# Minibinder variants against a bacteriophage-related protein

The target was a bacteriophage-related protein from Pseudomonadota.

Target sequence: MLQEQKRAGEFLIAEGNGSLSRENIVIASGSGALVAGTVLGKVTASGEYGPYDNDDTTTGLGAAAGILYAPVDATSAATAAVLIARHAEVDGDLLTGLDATGTADLAALQIIVR

Starting binder: SFYRRFLEFLMDYLQELFRMAEGDPEETRKLFRRIQRVFRLGRENEEEPADEEPMTPEEREMEREVERLLEELERRLSQ

Predicted structure:
Amino acid sequence: MLQEQKRAGEFLIAEGNGSLSRENIVIASGSGALVAGTVLGKVTASGEYGPYDNDDTTTGLGAAAGILYAPVDATSAATAAVLIARHAEVDGDLLTGLDATGTADLAALQIIVR
Amino acid sequence: SFYRRFLEFLMDYLQELFRMAEGDPEETRKLFRRIQRVFRLGRENEEEPADEEPMTPEEREMEREVERLLEELERRLSQ
């Protein structure tokens, strides 16, 4: 069944000042099609973002750095996106790729998973 | 406030690590090292210049309690 797709920001329960909680970012080319609510890490070398992967010990993607606000497709090119970077309370059931260590990483950014 | 919720998260997280420490000390040490970094980064993020309200006396007390719990857990994991 085609249920409603996740809408931009649907995972947000509460948000501080949106101009302070959100950042414009670049999703690295090759990250694929990403849905709203995908947990993202930051590639240390480039400053670009990709899917959080707790098994990654070399690029920086192993530390959750925020949450993708709206869907993007970065399969073939680096792609502009909006990150929930701080000061938010979010519904963990609506996130993609979250684990216990990612939840702790997000809490340090004052993104609280419920 | 978000910082209060962060401190509450940390206290709950540390209580779980205390429960794990005797039965699975190696996994507990790994998670402990992660949470130490998380606490440090969360404090640094709260201290950044912003339009946020100052830390309340209650939040300051909670922060000290988190520090005490971290110290106690570290002692237990060193045995």

All structures and binding effects described here were computed rather than measured, and they may be mistaken.

## The helical patch around target Ala104

Arg34His: binding was predicted to improve greatly over the starting design. From the binder's second helix, Arg34 had formed a salt bridge with target Asp105, rested against Thr101 and hydrogen-bonded to Asn54 and the Gly62 backbone. Histidine kept only the Thr101 contact and a hydrogen bond to Asp105, while binder Val38 lost touch with target Ala108. The contacts alone did not explain the gain, though a compact polar ring may fit here better than a long, flexible chain. This variant became the current lead.

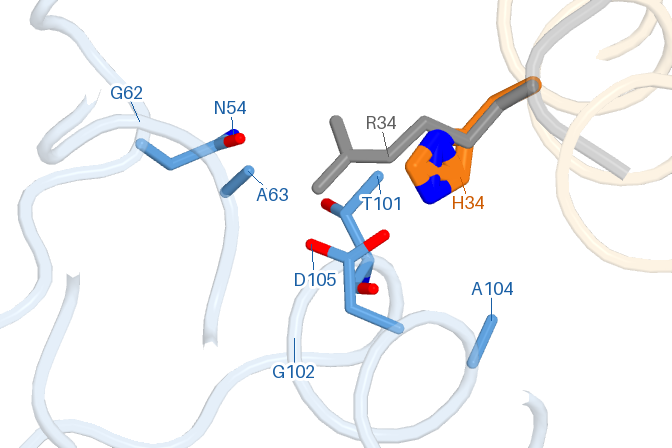
Arg34His, with the old side chain in gray, the new one in orange and target residues, including Asn54, Gly62, Thr101 and Asp105, in blue. These views use one predicted model apiece and draw its polar contacts as dashes; the text goes by what most predictions agree on, which may be fewer bonds.

The sequence containing Val38Tyr was predicted to bind far more loosely than the current lead. Val38, one turn further along the second helix, had sat against target Ala104. The variant could not be placed reliably on the target, perhaps because the space that held valine was too tight for an aromatic ring.

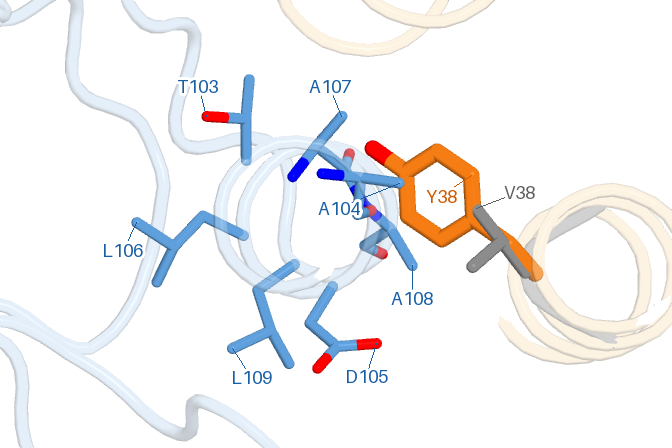
Val38Tyr laid onto the earlier design's pose, beside target residues Thr103 to Leu109.

Under the Phe9Val variant, the modelled interaction was strongly disfavoured. Valine, on the first helix, still touched target Thr103, Ala104 and Ala107, as phenylalanine had. Elsewhere, binder Phe2 gained contact with target Ile112 and binder Tyr13 with target Ala100 and Thr101, while binder Glu46 lost its hydrogen bond to target Gln110. A short, β-branched side chain may have filled the site poorly and shifted the binder.

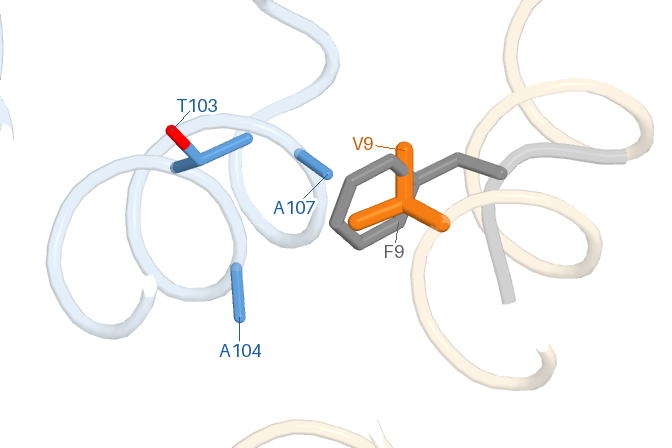
Phe9Val with target Thr103, Ala104 and Ala107.

## Target Gln110 and the surrounding surface

When the binder took on Glu46Gln, its predicted engagement was enhanced. Both side chains at this second-helix position hydrogen-bonded to target Gln110. The neutral amide can donate as well as accept hydrogen bonds and costs less to remove from water than a carboxylate, which may explain the preference. The mutation joined His34 in the current lead.

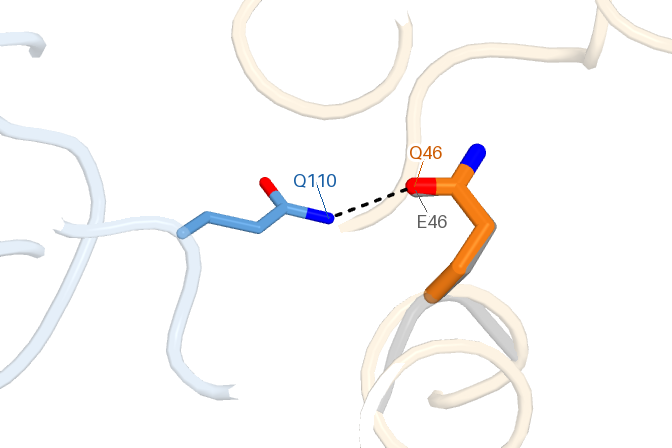
Glu46Gln with target Gln110.

Phe6Asp on the binder sent computed binding sharply down. Phe6, on the first helix, had covered target Ala107 and Ala108, and the variant yielded no dependable bound arrangement. Alanine methyl groups offer a charge no partner, so aspartate was probably ill suited to this nonpolar surface.

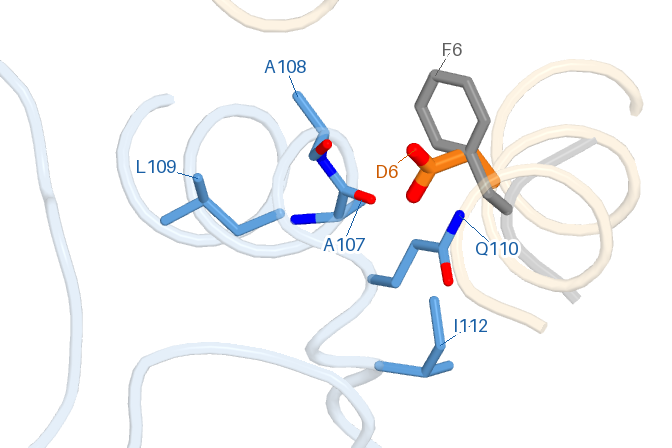
Phe6Asp laid onto the earlier design's pose, near target Ala107, Ala108 and Gln110.

With Tyr3Phe/Arg5Val, predicted binding deteriorated greatly against the current lead. Either ring at binder position 3 merely grazed target Gln110. Valine at position 5 retained arginine's contact with target Ile112 but lost the salt bridge to Glu89. That loss was the likelier cause, although these first-helix mutations were not tested separately.

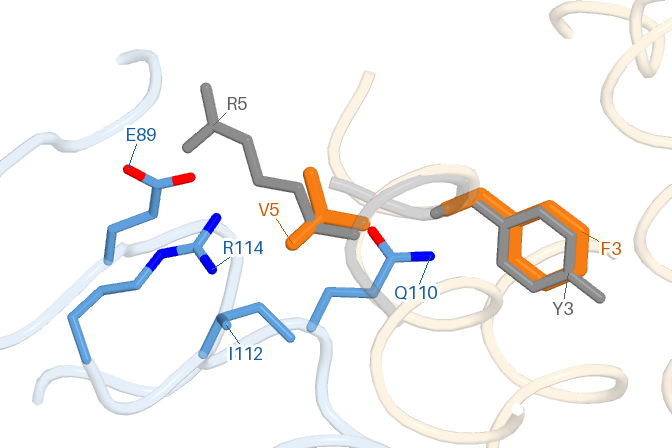
Tyr3Phe/Arg5Val with target Glu89, Gln110, Ile112 and Arg114.

The sequence containing Arg37Gly/Leu41Phe was expected to bind more loosely. Binder Leu41 had only brushed target Ala108, whereas phenylalanine lay against Ala108 and Leu109. Binder Arg37 had no stable target partner in the current lead, and glycine found none. Glycine may have destabilised the second helix, or the larger ring may have crowded the interface; this step could not distinguish the two.

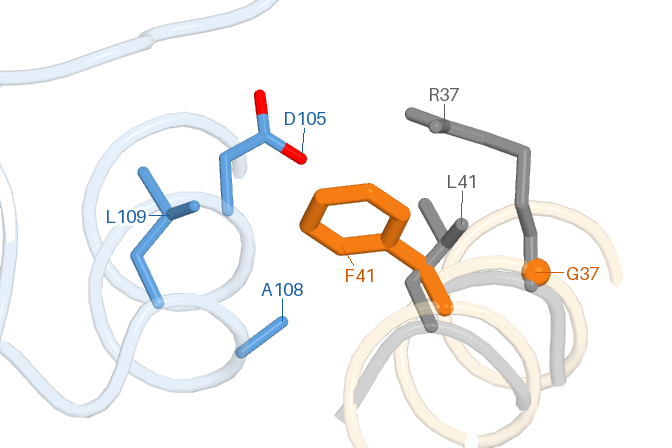
Arg37Gly/Leu41Phe with target Asp105, Ala108 and Leu109.

## The loop at target Arg86 and His87

Under the Pro49Tyr variant, the computed interaction was essentially unaffected. Pro49, late in the second helix, had made no lasting contact. Tyrosine hydrogen-bonded to target Arg86 and leaned on Arg86 and His87, while binder Tyr3 settled against target Gln110 and binder Glu52 against target Leu20. The added contacts brought no clear benefit, and the current lead stood.

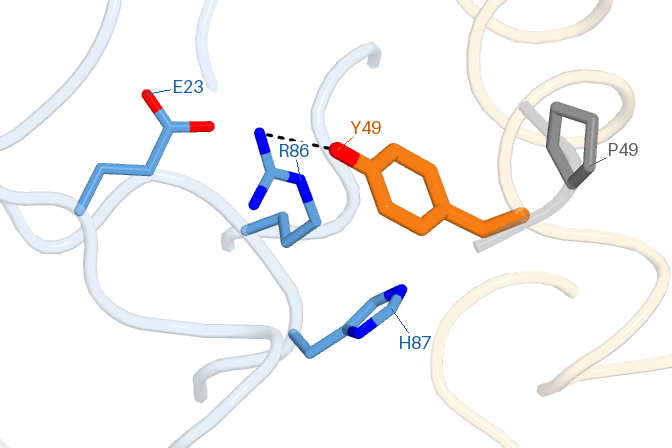
Pro49Tyr with target Glu23, Arg86 and His87, the old binder laid onto the new pose.

When the binder took on Phe2Ser/Tyr3Lys, its predicted engagement was severely impaired. Phe2, near the start of the first helix, had nestled among target His87, Ala88 and Gln110. Serine scarcely reached Gln110, and lysine lost the tyrosine's light touch on it. New contacts from binder His34 to the target Thr101 backbone and from binder Val38 to target Ala108 did not compensate. Removing the Phe2 ring plausibly mattered most, but its effect was not isolated.

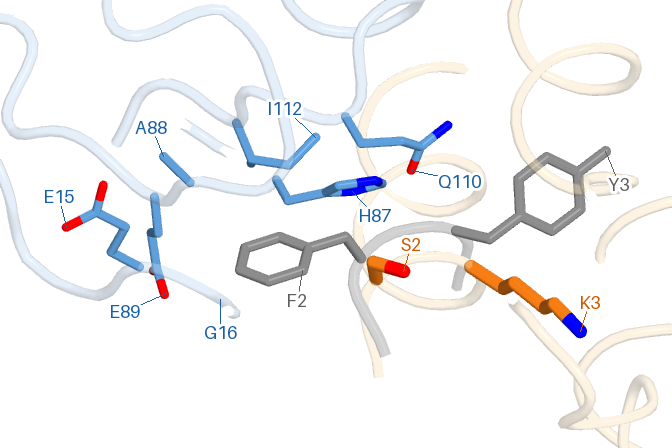
Phe2Ser/Tyr3Lys with target residues including His87, Ala88 and Gln110.

Pro49Tyr/Glu53Met on the binder moved predicted binding up. Tyr49 again engaged target Arg86 and His87, and the accompanying contacts of binder Tyr3 and Glu52 returned. Met53, in the loop after the second helix, lay against target His87, where glutamate had made no steady contact, and binder Phe2 gained target Gly16. Because Pro49Tyr alone had been neutral, the gain appeared to require methionine, perhaps as nonpolar cover for the histidine ring. Whether it also required Tyr49 remained open. Both mutations were carried into the current lead.

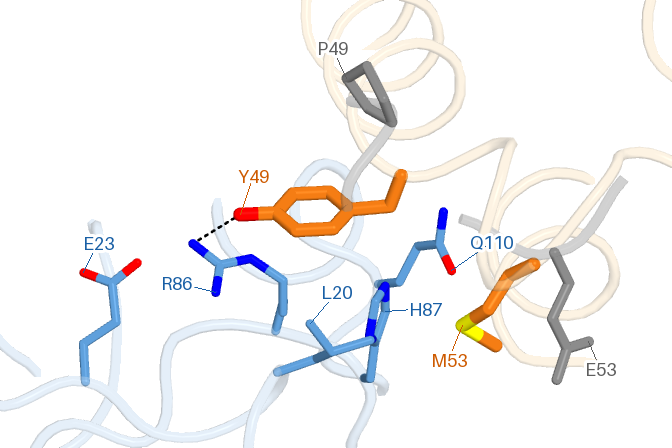
Pro49Tyr/Glu53Met near target Leu20, Arg86 and His87, the old binder laid onto the new pose.

## The target helix from Thr101 to Ala107

With His34Val, modelled binding deteriorated greatly against the current lead. Histidine had touched target Thr101 and hydrogen-bonded to Asp105, whereas valine held on to neither. It was presumably too short to reach them, and its side chain cannot form a hydrogen bond.

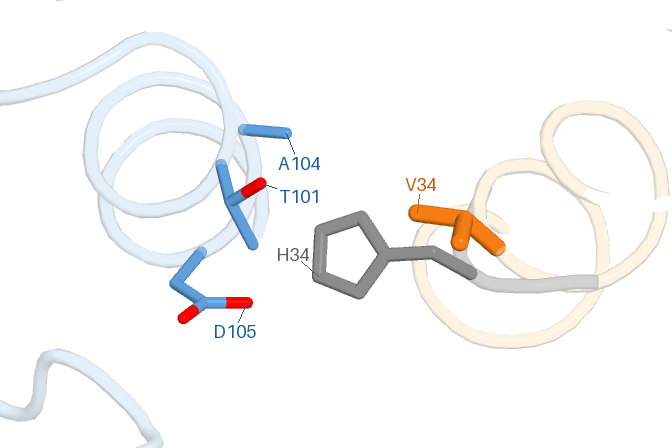
His34Val with target Thr101, Ala104 and Asp105.

The sequence containing Phe9Leu was predicted to bind about as tightly as the current lead and was not adopted. Leucine kept target Ala104 but gave up Thr103 and Ala107. Binder Tyr13 gained contact with target Ala104, and binder Phe2 lost target Gly16. Valine had preserved more of the Phe9 contacts yet fared much worse, so leucine's greater bulk or better fit in a helix may have been what counted.

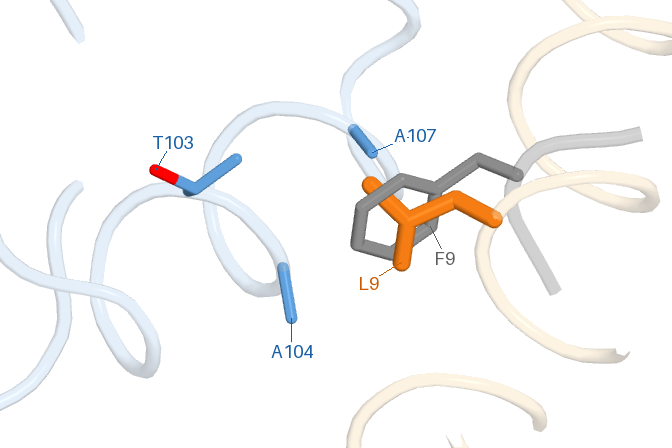
Phe9Leu with target Thr103, Ala104 and Ala107.

Under the His34Tyr/Ile35Val variant, the predicted interaction was disfavoured. Tyrosine kept the contact with target Thr101 and the hydrogen bond to Asp105, and added a hydrogen bond to the Thr101 backbone and contact with Ala104. Shortening binder Ile35 removed its marginal touch on target Ala104. These contacts offered no clear reason for the decline.

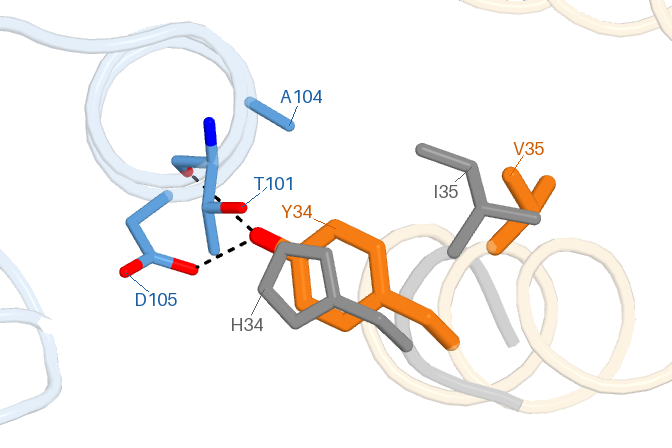
His34Tyr/Ile35Val with target Thr101, Ala104 and Asp105.

## The binder's N-terminus and position 34

When the binder took on Tyr3Lys/Arg5Lys, its computed engagement was impaired. Binder Tyr3 had rested on target Gln110, which lysine only skimmed. Binder Lys5 preserved the salt bridge to target Glu89 and the contact with Ile112, and also lay along Glu89, while binder Val38 gained target Ala108. Lost aromatic packing at position 3 was a reasonable explanation, though lysine may also have been an imperfect substitute for arginine.

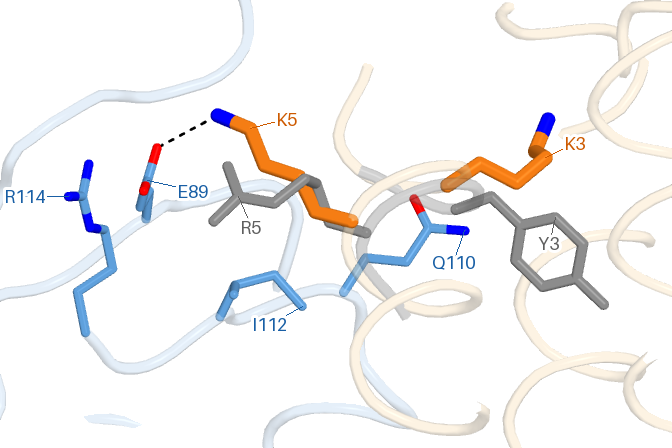
Tyr3Lys/Arg5Lys with target Glu89, Gln110, Ile112 and Arg114.

Phe2His/Gln46Asp on the binder brought predicted binding far down. Phe2 had spanned target Glu15, Gly16, His87, Ala88 and Gln110; the smaller, more polar histidine kept only His87 and Gln110. Binder Asp46 still hydrogen-bonded to target Gln110 but restored a negative charge where glutamine had outperformed glutamate. Binder Glu52 and Met53 also parted from target Leu20 and His87, respectively, although binder Val38 gained target Ala108. Either mutation could have contributed.

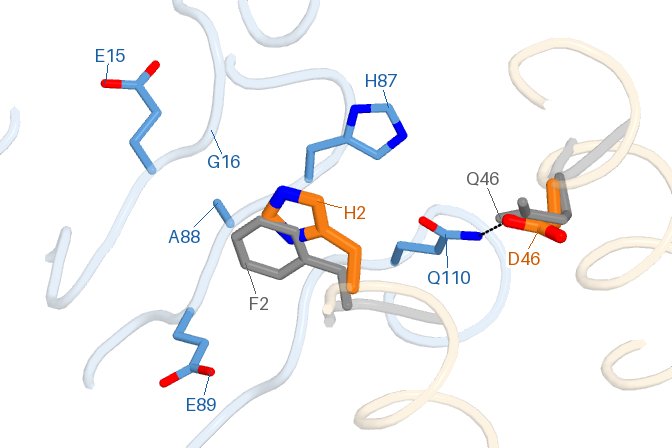
Phe2His/Gln46Asp with target Glu15, Gly16, His87, Ala88, Glu89 and Gln110.

With His34Tyr alone, expected binding deteriorated against the current lead. Tyrosine again kept histidine's partners and added contacts with target Ala104 and the Thr101 backbone. Ile35Val was therefore not needed to explain the earlier decline. Like arginine, tyrosine reached more of the target than histidine yet ranked lower, suggesting that fit mattered more than reach.

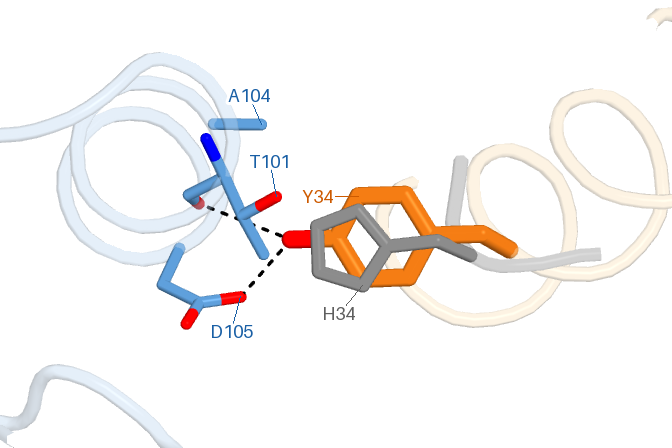
His34Tyr with target Thr101, Ala104 and Asp105.

The sequence containing Phe2Leu/His34Phe was predicted to bind much more loosely. Leucine touched target His87, Ala88, Glu89 and Gln110 but no longer reached Glu15 or Gly16. Binder Phe34 lay against target Thr101, Ala104 and Asp105 without a hydrogen bond, and binder Arg37 gained a salt bridge to that aspartate. Reduced coverage at position 2 and a nonpolar ring beside a carboxylate were both plausible costs, which this step did not separate.

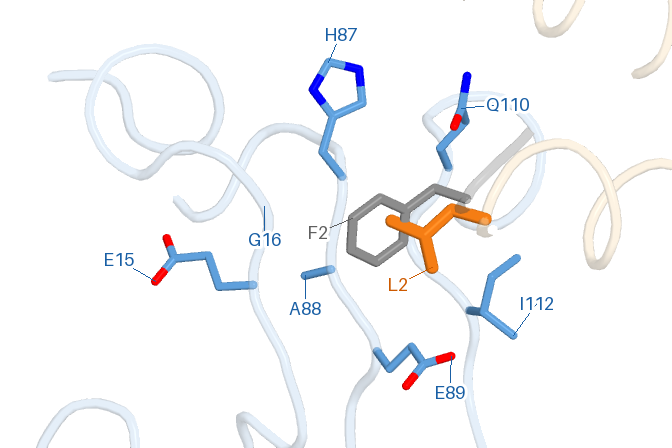
Phe2Leu with target residues including Glu15, Gly16, His87, Ala88 and Gln110.

## The interface as a whole

The best design carried Arg34His/Glu46Gln/Pro49Tyr/Glu53Met. It was predicted to bind far better than the starting design, and its interface was modelled with confidence.

Final binder: SFYRRFLEFLMDYLQELFRMAEGDPEETRKLFRHIQRVFRLGRENQEEYADEMPMTPEEREMEREVERLLEELERRLSQ

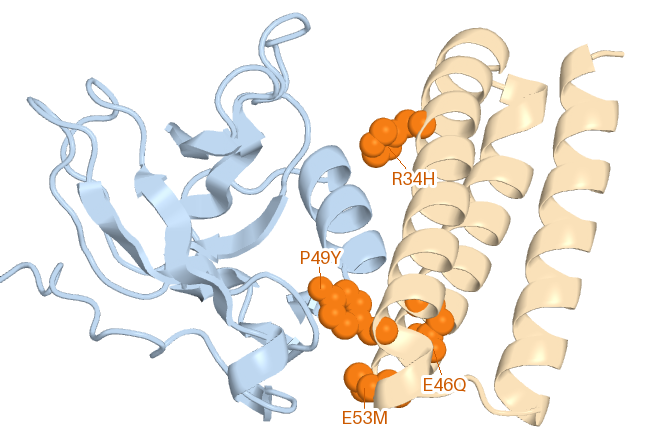
The final complex, with the target in pale blue, the binder in pale orange and side chains that differ from the start as orange spheres.

On the binder's first helix, the predictions favoured large nonpolar side chains: Phe2 against target His87, Ala88 and Gln110, Phe6 over target Ala107 and Ala108, and phenylalanine or leucine at position 9 beside target Ala104. They also supported keeping Tyr3 against target Gln110 and a positive charge at position 5 for target Glu89, although positions 2, 3 and 5 were varied only in paired mutations.

Further along the binder, they favoured a compact, hydrogen-bonding histidine at position 34 for target Thr101 and Asp105, a small nonpolar residue at 38, a neutral amide at 46 for target Gln110, and Met53 together with Tyr49 at the target's Arg86–His87 loop. They argued against aspartate at position 6, valine at 9, a bulky ring at 38, and either shorter or larger replacements for histidine at 34. Extra contacts alone were an unreliable guide to better predicted binding.